# Tuning a minibinder against a bacterial septum formation-related domain-containing protein

Target sequence: MLVRLAALATAAALALGGCSPAESDPTEEQSSEQQGQSGGQSGDQSGEQSGEETETIEAPEPGVCRVLEPADIAEASNDTEPVDCAEPHNAETFLVASFGDELADAEYDDERQGQVVYDRCTKGFMKFTGANESLALRSVLSWAWWRPTQEEWDAGARWFRCDVVGGTDQSAELVELPETAKGVLLGIPGDRWMSCVQGDSVSGVPPVPCTEPHDWRAVTTIVVGQEKDKYPGDRLVEVLSRDYCSDSVGAWMNYPVDYEFAYTWFHKAEWEAGNRRSICWAGTKE

Starting binder: MKLKAKGRKIIIEESEDEIVFYDPKTQRTYVYRDGIVSSFPKKGFPKYSSLSFDELLEKLEVEKI

Predicted starting complex, target first:
Amino acid sequence: MLVRLAALATAAALALGGCSPAESDPTEEQSSEQQGQSGGQSGDQSGEQSGEETETIEAPEPGVCRVLEPADIAEASNDTEPVDCAEPHNAETFLVASFGDELADAEYDDERQGQVVYDRCTKGFMKFTGANESLALRSVLSWAWWRPTQEEWDAGARWFRCDVVGGTDQSAELVELPETAKGVLLGIPGDRWMSCVQGDSVSGVPPVPCTEPHDWRAVTTIVVGQEKDKYPGDRLVEVLSRDYCSDSVGAWMNYPVDYEFAYTWFHKAEWEAGNRRSICWAGTKE
Amino acid sequence: MKLKAKGRKIIIEESEDEIVFYDPKTQRTYVYRDGIVSSFPKKGFPKYSSLSFDELLEKLEVEKI
């Protein structure tokens, strides 16, 4: 008797992207929360602090630098030891915050965590680095997030941490950051921060900094919908992306007779993750 | 194709054009489409990269049945 795999309905909440910057209202919820987990210290009488350790646990510090591996980005939590930001590093923490009271009683795997982090750290990344959304997508830099371990969550920890990182979980290695990544994408960023691709196709390969040998350069993006729109369907997304990128790459190259362009477009899963932009690539063999 | 997660709760949604995997533990989405795997957070900026399909199944502890 063949047992069918459970086809789970996409229970993904509506993709409420961070396309609404609320810059004029500083609703930063910075919680300095203290949680004592270690009860095994003999003779430690650091005073009878609050017994409400289940609501708080000591969060990591903002502004800390780390040397991460690509695989760390795909993990739920991270406790890599900090390094001095003047030393080589590939990650810098730009936000530590709380999930808040709505998630105080949530299970560890509650999907609402991802929406809270997206709303805070998409805006936080752009503010910290100076990128707009188009530039963030055209950079080899990205942001990643971590939460407490399952055990820390069960003990009441409710923090999350967001870092600027030098790539993704799919990178061969993470790009080294400057001493601080604050403002690193302001203006016209240097090629070391911009996305290029080696090879014949922009699909299925991790990008490299444009200081590396490359065949393709990310030059612009097209918005194919707004945050609250229904997914327009694969055909429309591809046609809009192809047609825009053909024209915009030609314009970027100053209308040569012949030129190569490519586009990385997306489907429903990326839309549900909050993506609204396709990336245009120019053939720039360098 | 018939797929089964082996002890980790991986949510698998198959359609005509793609297979979408969601790992609740890491809150990451993986999409297999047109012979290419991509990986991105459930919410976040997608940055495309590659795994083979078999590497993805191994990573997620999903087996073909």

All structures and binding outcomes here are computed predictions, not measurements.

## 1. Y22→V, K25→E, G44→F

Binder Y22 rests against target E111, while K25 and G44 hydrogen-bond through their backbones to target R147 and A273. What happens when all three change?

Prediction: The variant ranks far worse than the start and cannot be placed reliably. Phenylalanine may restrict a loop that needs glycine's flexibility, but no swap is tested alone.

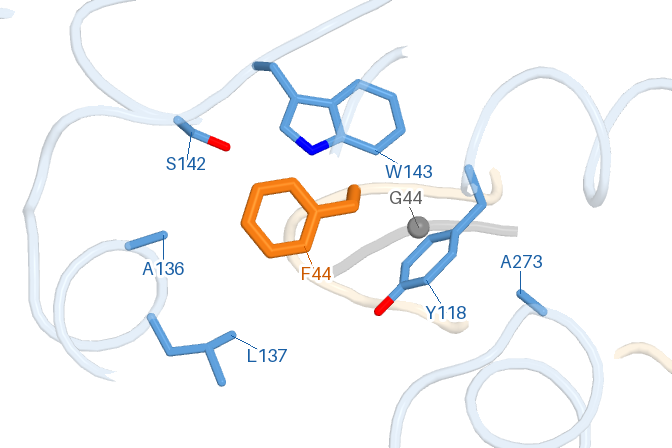
G44→F near target W143 and A273, with the old residue gray, the new one orange and the target's residues blue. Here and below, any dashes link polar atoms that lie close in one sampled model; the text goes by what most predictions agree on, which may be fewer bonds.

## 2. K43→G

Binder loop residue K43 touches target G114, Q115, Y118 and A273 and hydrogen-bonds to E272's backbone. How does glycine compare?

Prediction: Predicted affinity is lower, so the start remains the incumbent. G43 only grazes the target, and the binder shifts, losing contacts with target D109, Q113 and A74. Lysine's long side chain probably braces this version of the loop.

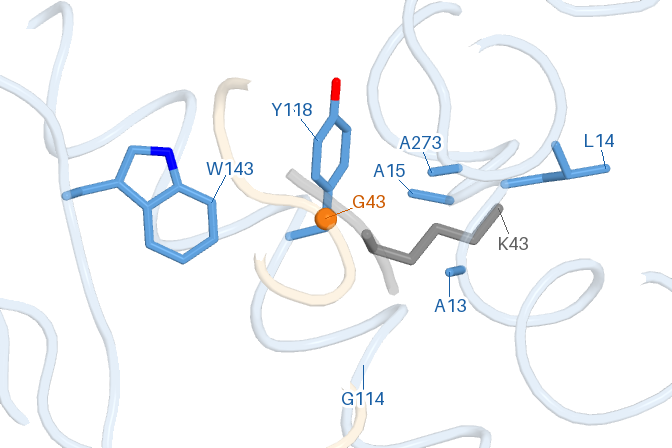
K43→G with target G114, Y118 and A273.

## 3. V20→L, F40→H

On the binder's strands, V20 has no lasting target contact, while F40 lies against target helix residues A269, E270 and A273. What do these swaps do?

Prediction: This variant comes out far behind, with no dependable binding mode. Polar histidine may suit the alanine-lined patch poorly, though L20 could also disturb the fold.

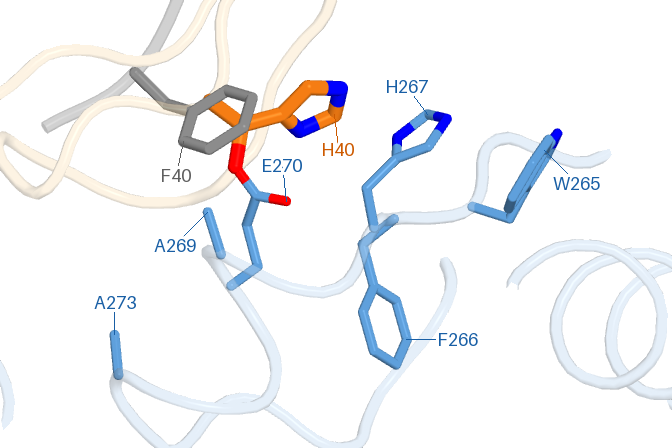
F40→H with target A269, E270 and A273.

## 4. F45→P

From a binder loop, F45 reaches target T122, E133, A136, L137 and W143. How does proline fare?

Prediction: The swap is predicted to boost binding and joins the incumbent. P45 keeps only W143 among those partners, and binder T26 loses target E75. The contacts do not explain the gain; proline may stiffen the loop in a useful shape.

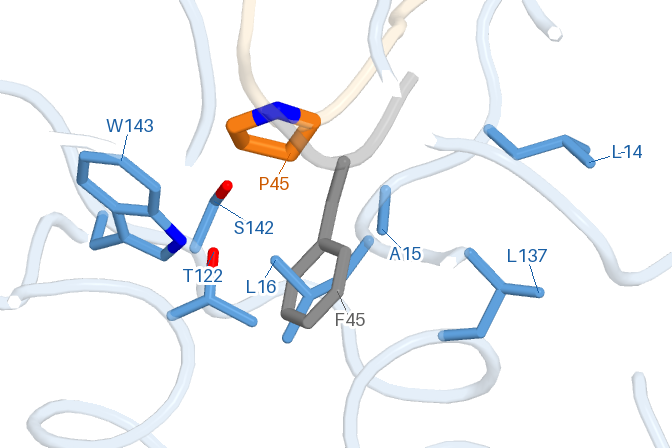
F45→P with target T122, L137 and W143.

## 5. K25→E, P41→I, K43→G

Binder K25 bonds through its backbone to target R147, P41 grazes target A273, and K43 contacts target G114, Q115, Y118, E272 and A273. What follows from these loop swaps?

Prediction: The variant ranks better, and all three swaps carry forward. In a shifted pose, E25 keeps the backbone bond, I41 meets target W143, and G43's backbone hydrogen-bonds to target Y118 and A273. Binder T26 gains target E75 and A76, while some other contacts lapse.

Since K43→G alone ranked worse, its effect seems to depend on context. Nonpolar I41, or the inherited P45, may support the loop in lysine's absence.

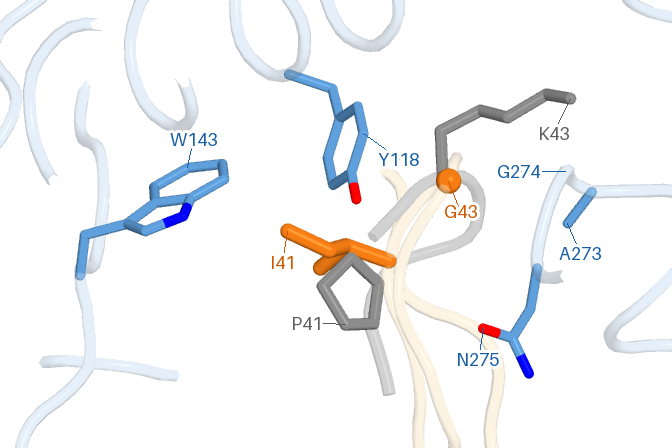
K43→G and P41→I near target Y118, W143 and A273, with the old binder superimposed on the new pose.

## 6. R33→Q

Binder strand residue R33 lies against target H267, hydrogen-bonds to it, and forms a salt bridge with target E270. What is glutamine's effect?

Prediction: Predicted affinity is far lower, and the binder's position becomes uncertain. Glutamine can hydrogen-bond but is shorter and neutral, suggesting that arginine's reach and charge matter.

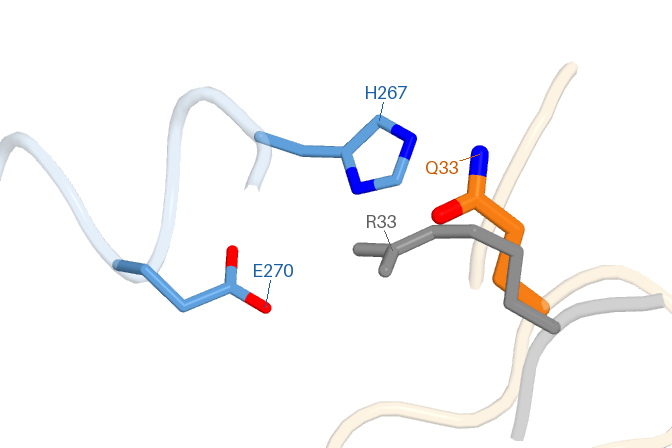
R33→Q with target H267 and E270.

## 7. E18→Y, P24→Y, K42→Y

In the binder's loops, E18 touches target L5, P24 touches target D109, and K42 meets target G114 and Q115. How do tyrosines compare?

Prediction: They rank far worse, yielding no trustworthy complex. Bulky rings may crowd the interface, or losing proline may loosen a turn; the causes cannot be separated.

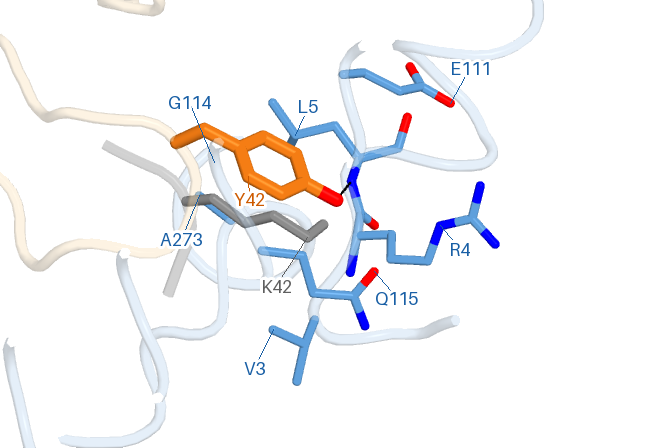
K42→Y with target G114 and Q115.

## 8. E14→L, R33→M, I36→L

Along the binder's strands, E14 has no stable target partner, R33 engages target H267 and E270, and I36 covers target S203 and G204. How does this combination rank?

Prediction: It falls far behind the incumbent and finds no convincing placement. Methionine cannot form the salt bridge, a likely cause given R33→Q, although the leucines may contribute.

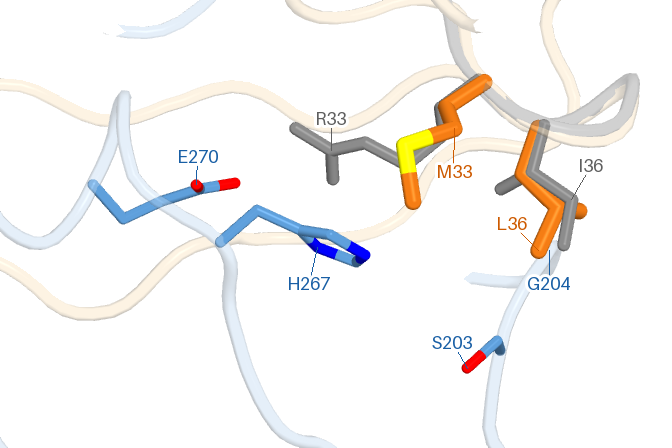
R33→M and I36→L near target S203, G204, H267 and E270, with the variant superimposed on the earlier pose.

## 9. Y30→S

Binder strand residue Y30 only brushes target A74, D169 and Q170. What does serine do here?

Prediction: The variant is predicted to bind far more weakly. S30 holds no consistent target contact, and the binder shifts, its K59 pairing with target D169. Such light contacts hardly explain the drop; the ring may support neighbouring binder side chains.

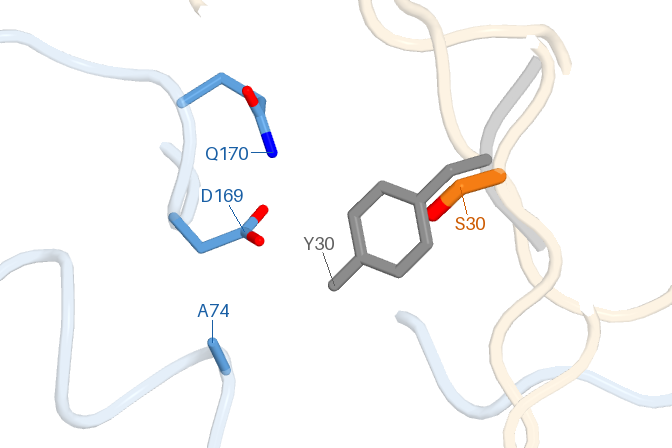
Y30→S with target A74, D169 and Q170.

## 10. Y48→F, S49→I

On one binder strand, Y48 touches target S203 and T264, and S49 hydrogen-bonds to target Q170. What if both become nonpolar?

Prediction: The pair is predicted to diminish binding sharply. F48 retains only T264, and I49 touches Q170 without bonding. The pose shifts and, despite some new contacts, binder R28 loses its salt bridge to target D169 and binder S39 its hydrogen bond to Q170. This polar patch probably favors one or both hydroxyls.

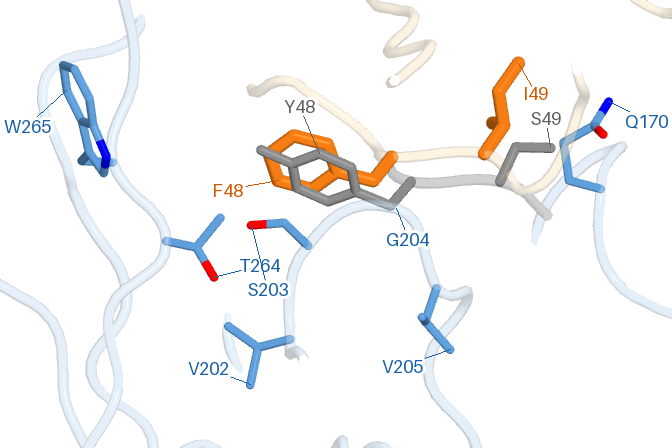
Y48→F and S49→I with target Q170, S203 and T264.

## 11. I11→L, E25→A, Q27→R

Binder I11 has no lasting target contact, E25's backbone bonds to target R147, and strand residue Q27 hydrogen-bonds to the backbones of target D110 and G114. What do these swaps bring?

Prediction: The variant ranks far worse, with its placement unresolved. Arginine is longer than glutamine and its side chain cannot accept hydrogen bonds, so it may fit poorly, though its effect is not isolated.

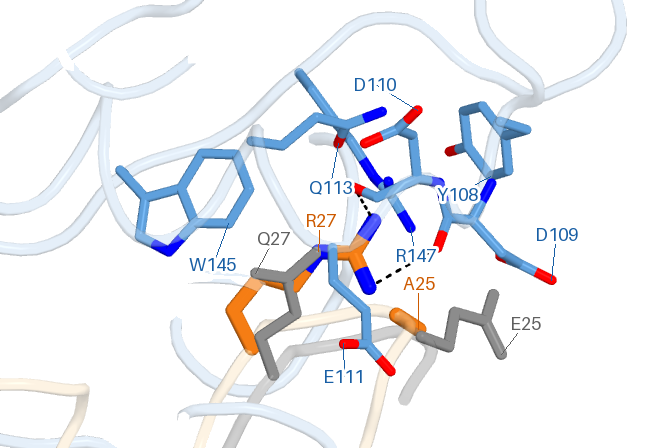
Q27→R and E25→A with target D110, E111 and R147.

## 12. E13→Y, V20→I

On the binder's strands, E13 touches target L8 and bonds to its backbone, while V20 skims target L5 and L8. How do larger side chains fare?

Prediction: This variant is predicted to bind more tightly and becomes the incumbent. Y13 has no persistent target partner, and I20 just reaches target A269. These contacts leave the gain unexplained; both residues favor strands and may steady the binder's sheet.

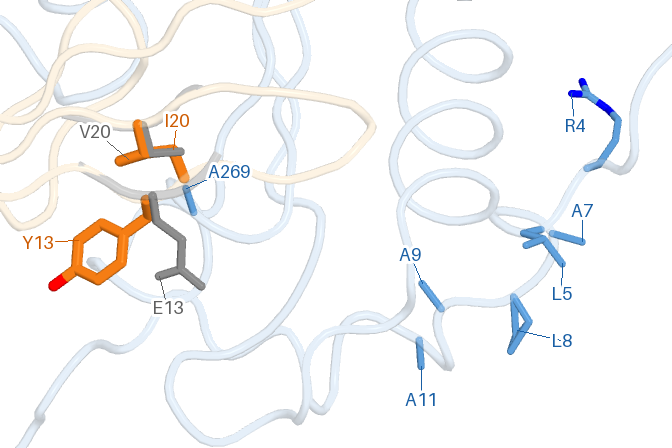
E13→Y and V20→I with target L5, L8 and A269.

## 13. G43→V, Y48→L

Binder G43 bonds through its backbone to target Y118 and A273, and Y48 lies against target S203 and T264. What do branched side chains do?

Prediction: The variant comes out far behind, without a reliable bound arrangement. Valine may resist the loop shape that glycine allows, or leucine may fail to replace the ring.

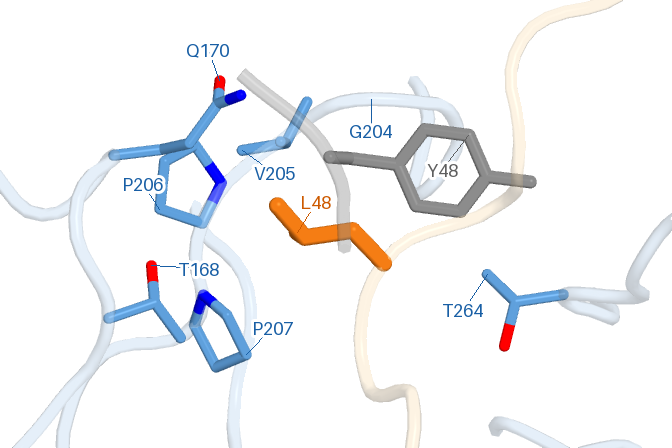
Y48→L with target G204, V205 and T264.

## 14. R33→H

Binder R33 still hydrogen-bonds to target H267 and pairs with E270. How does histidine compare?

Prediction: It ranks far worse, and no credible pose emerges. Short and mostly neutral, histidine probably cannot sustain the salt bridge, consistent with the glutamine and methionine variants.

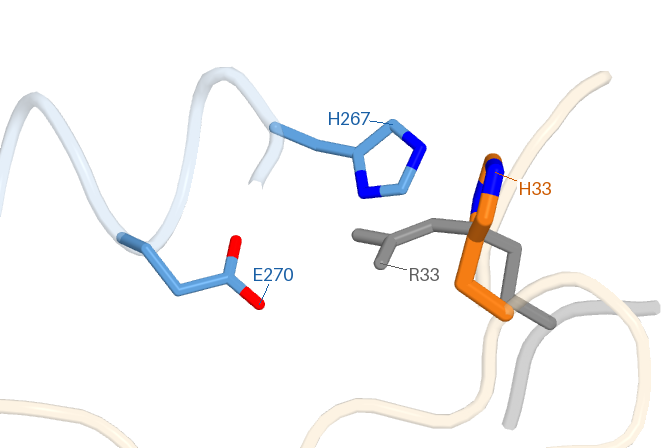
R33→H with target H267 and E270.

## What this target wants

The best design carries E13→Y, V20→I, K25→E, P41→I, K43→G and F45→P. It ranks far better than the start, with a confidently predicted interface.

Final binder: MKLKAKGRKIIIYESEDEIIFYDPETQRTYVYRDGIVSSFIKGGPPKYSSLSFDELLEKLEVEKI

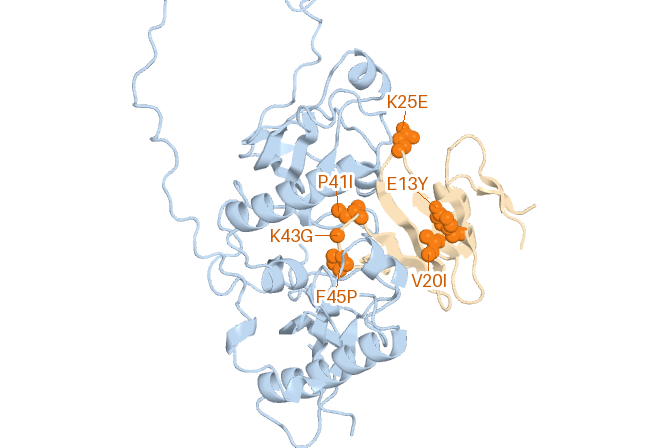
The final complex, with the target pale blue, the binder pale orange and side chains changed from the start as orange spheres.

The predictions most clearly favor arginine at binder position 33, facing target H267 and E270, and tyrosine over serine at 30. Combined swaps suggest, less firmly, keeping binder Q27's amide for the target backbone, F40's ring for the A269–A273 stretch, Y48's ring for T264 and S49's hydroxyl for Q170.

In the binder's 41–45 loop, they favor proline at 45, with isoleucine at 41 against target W143 accompanying glycine at 43. They disfavor introducing that glycine alone into the starting loop, removing the charge at 33, and making both 48 and 49 nonpolar.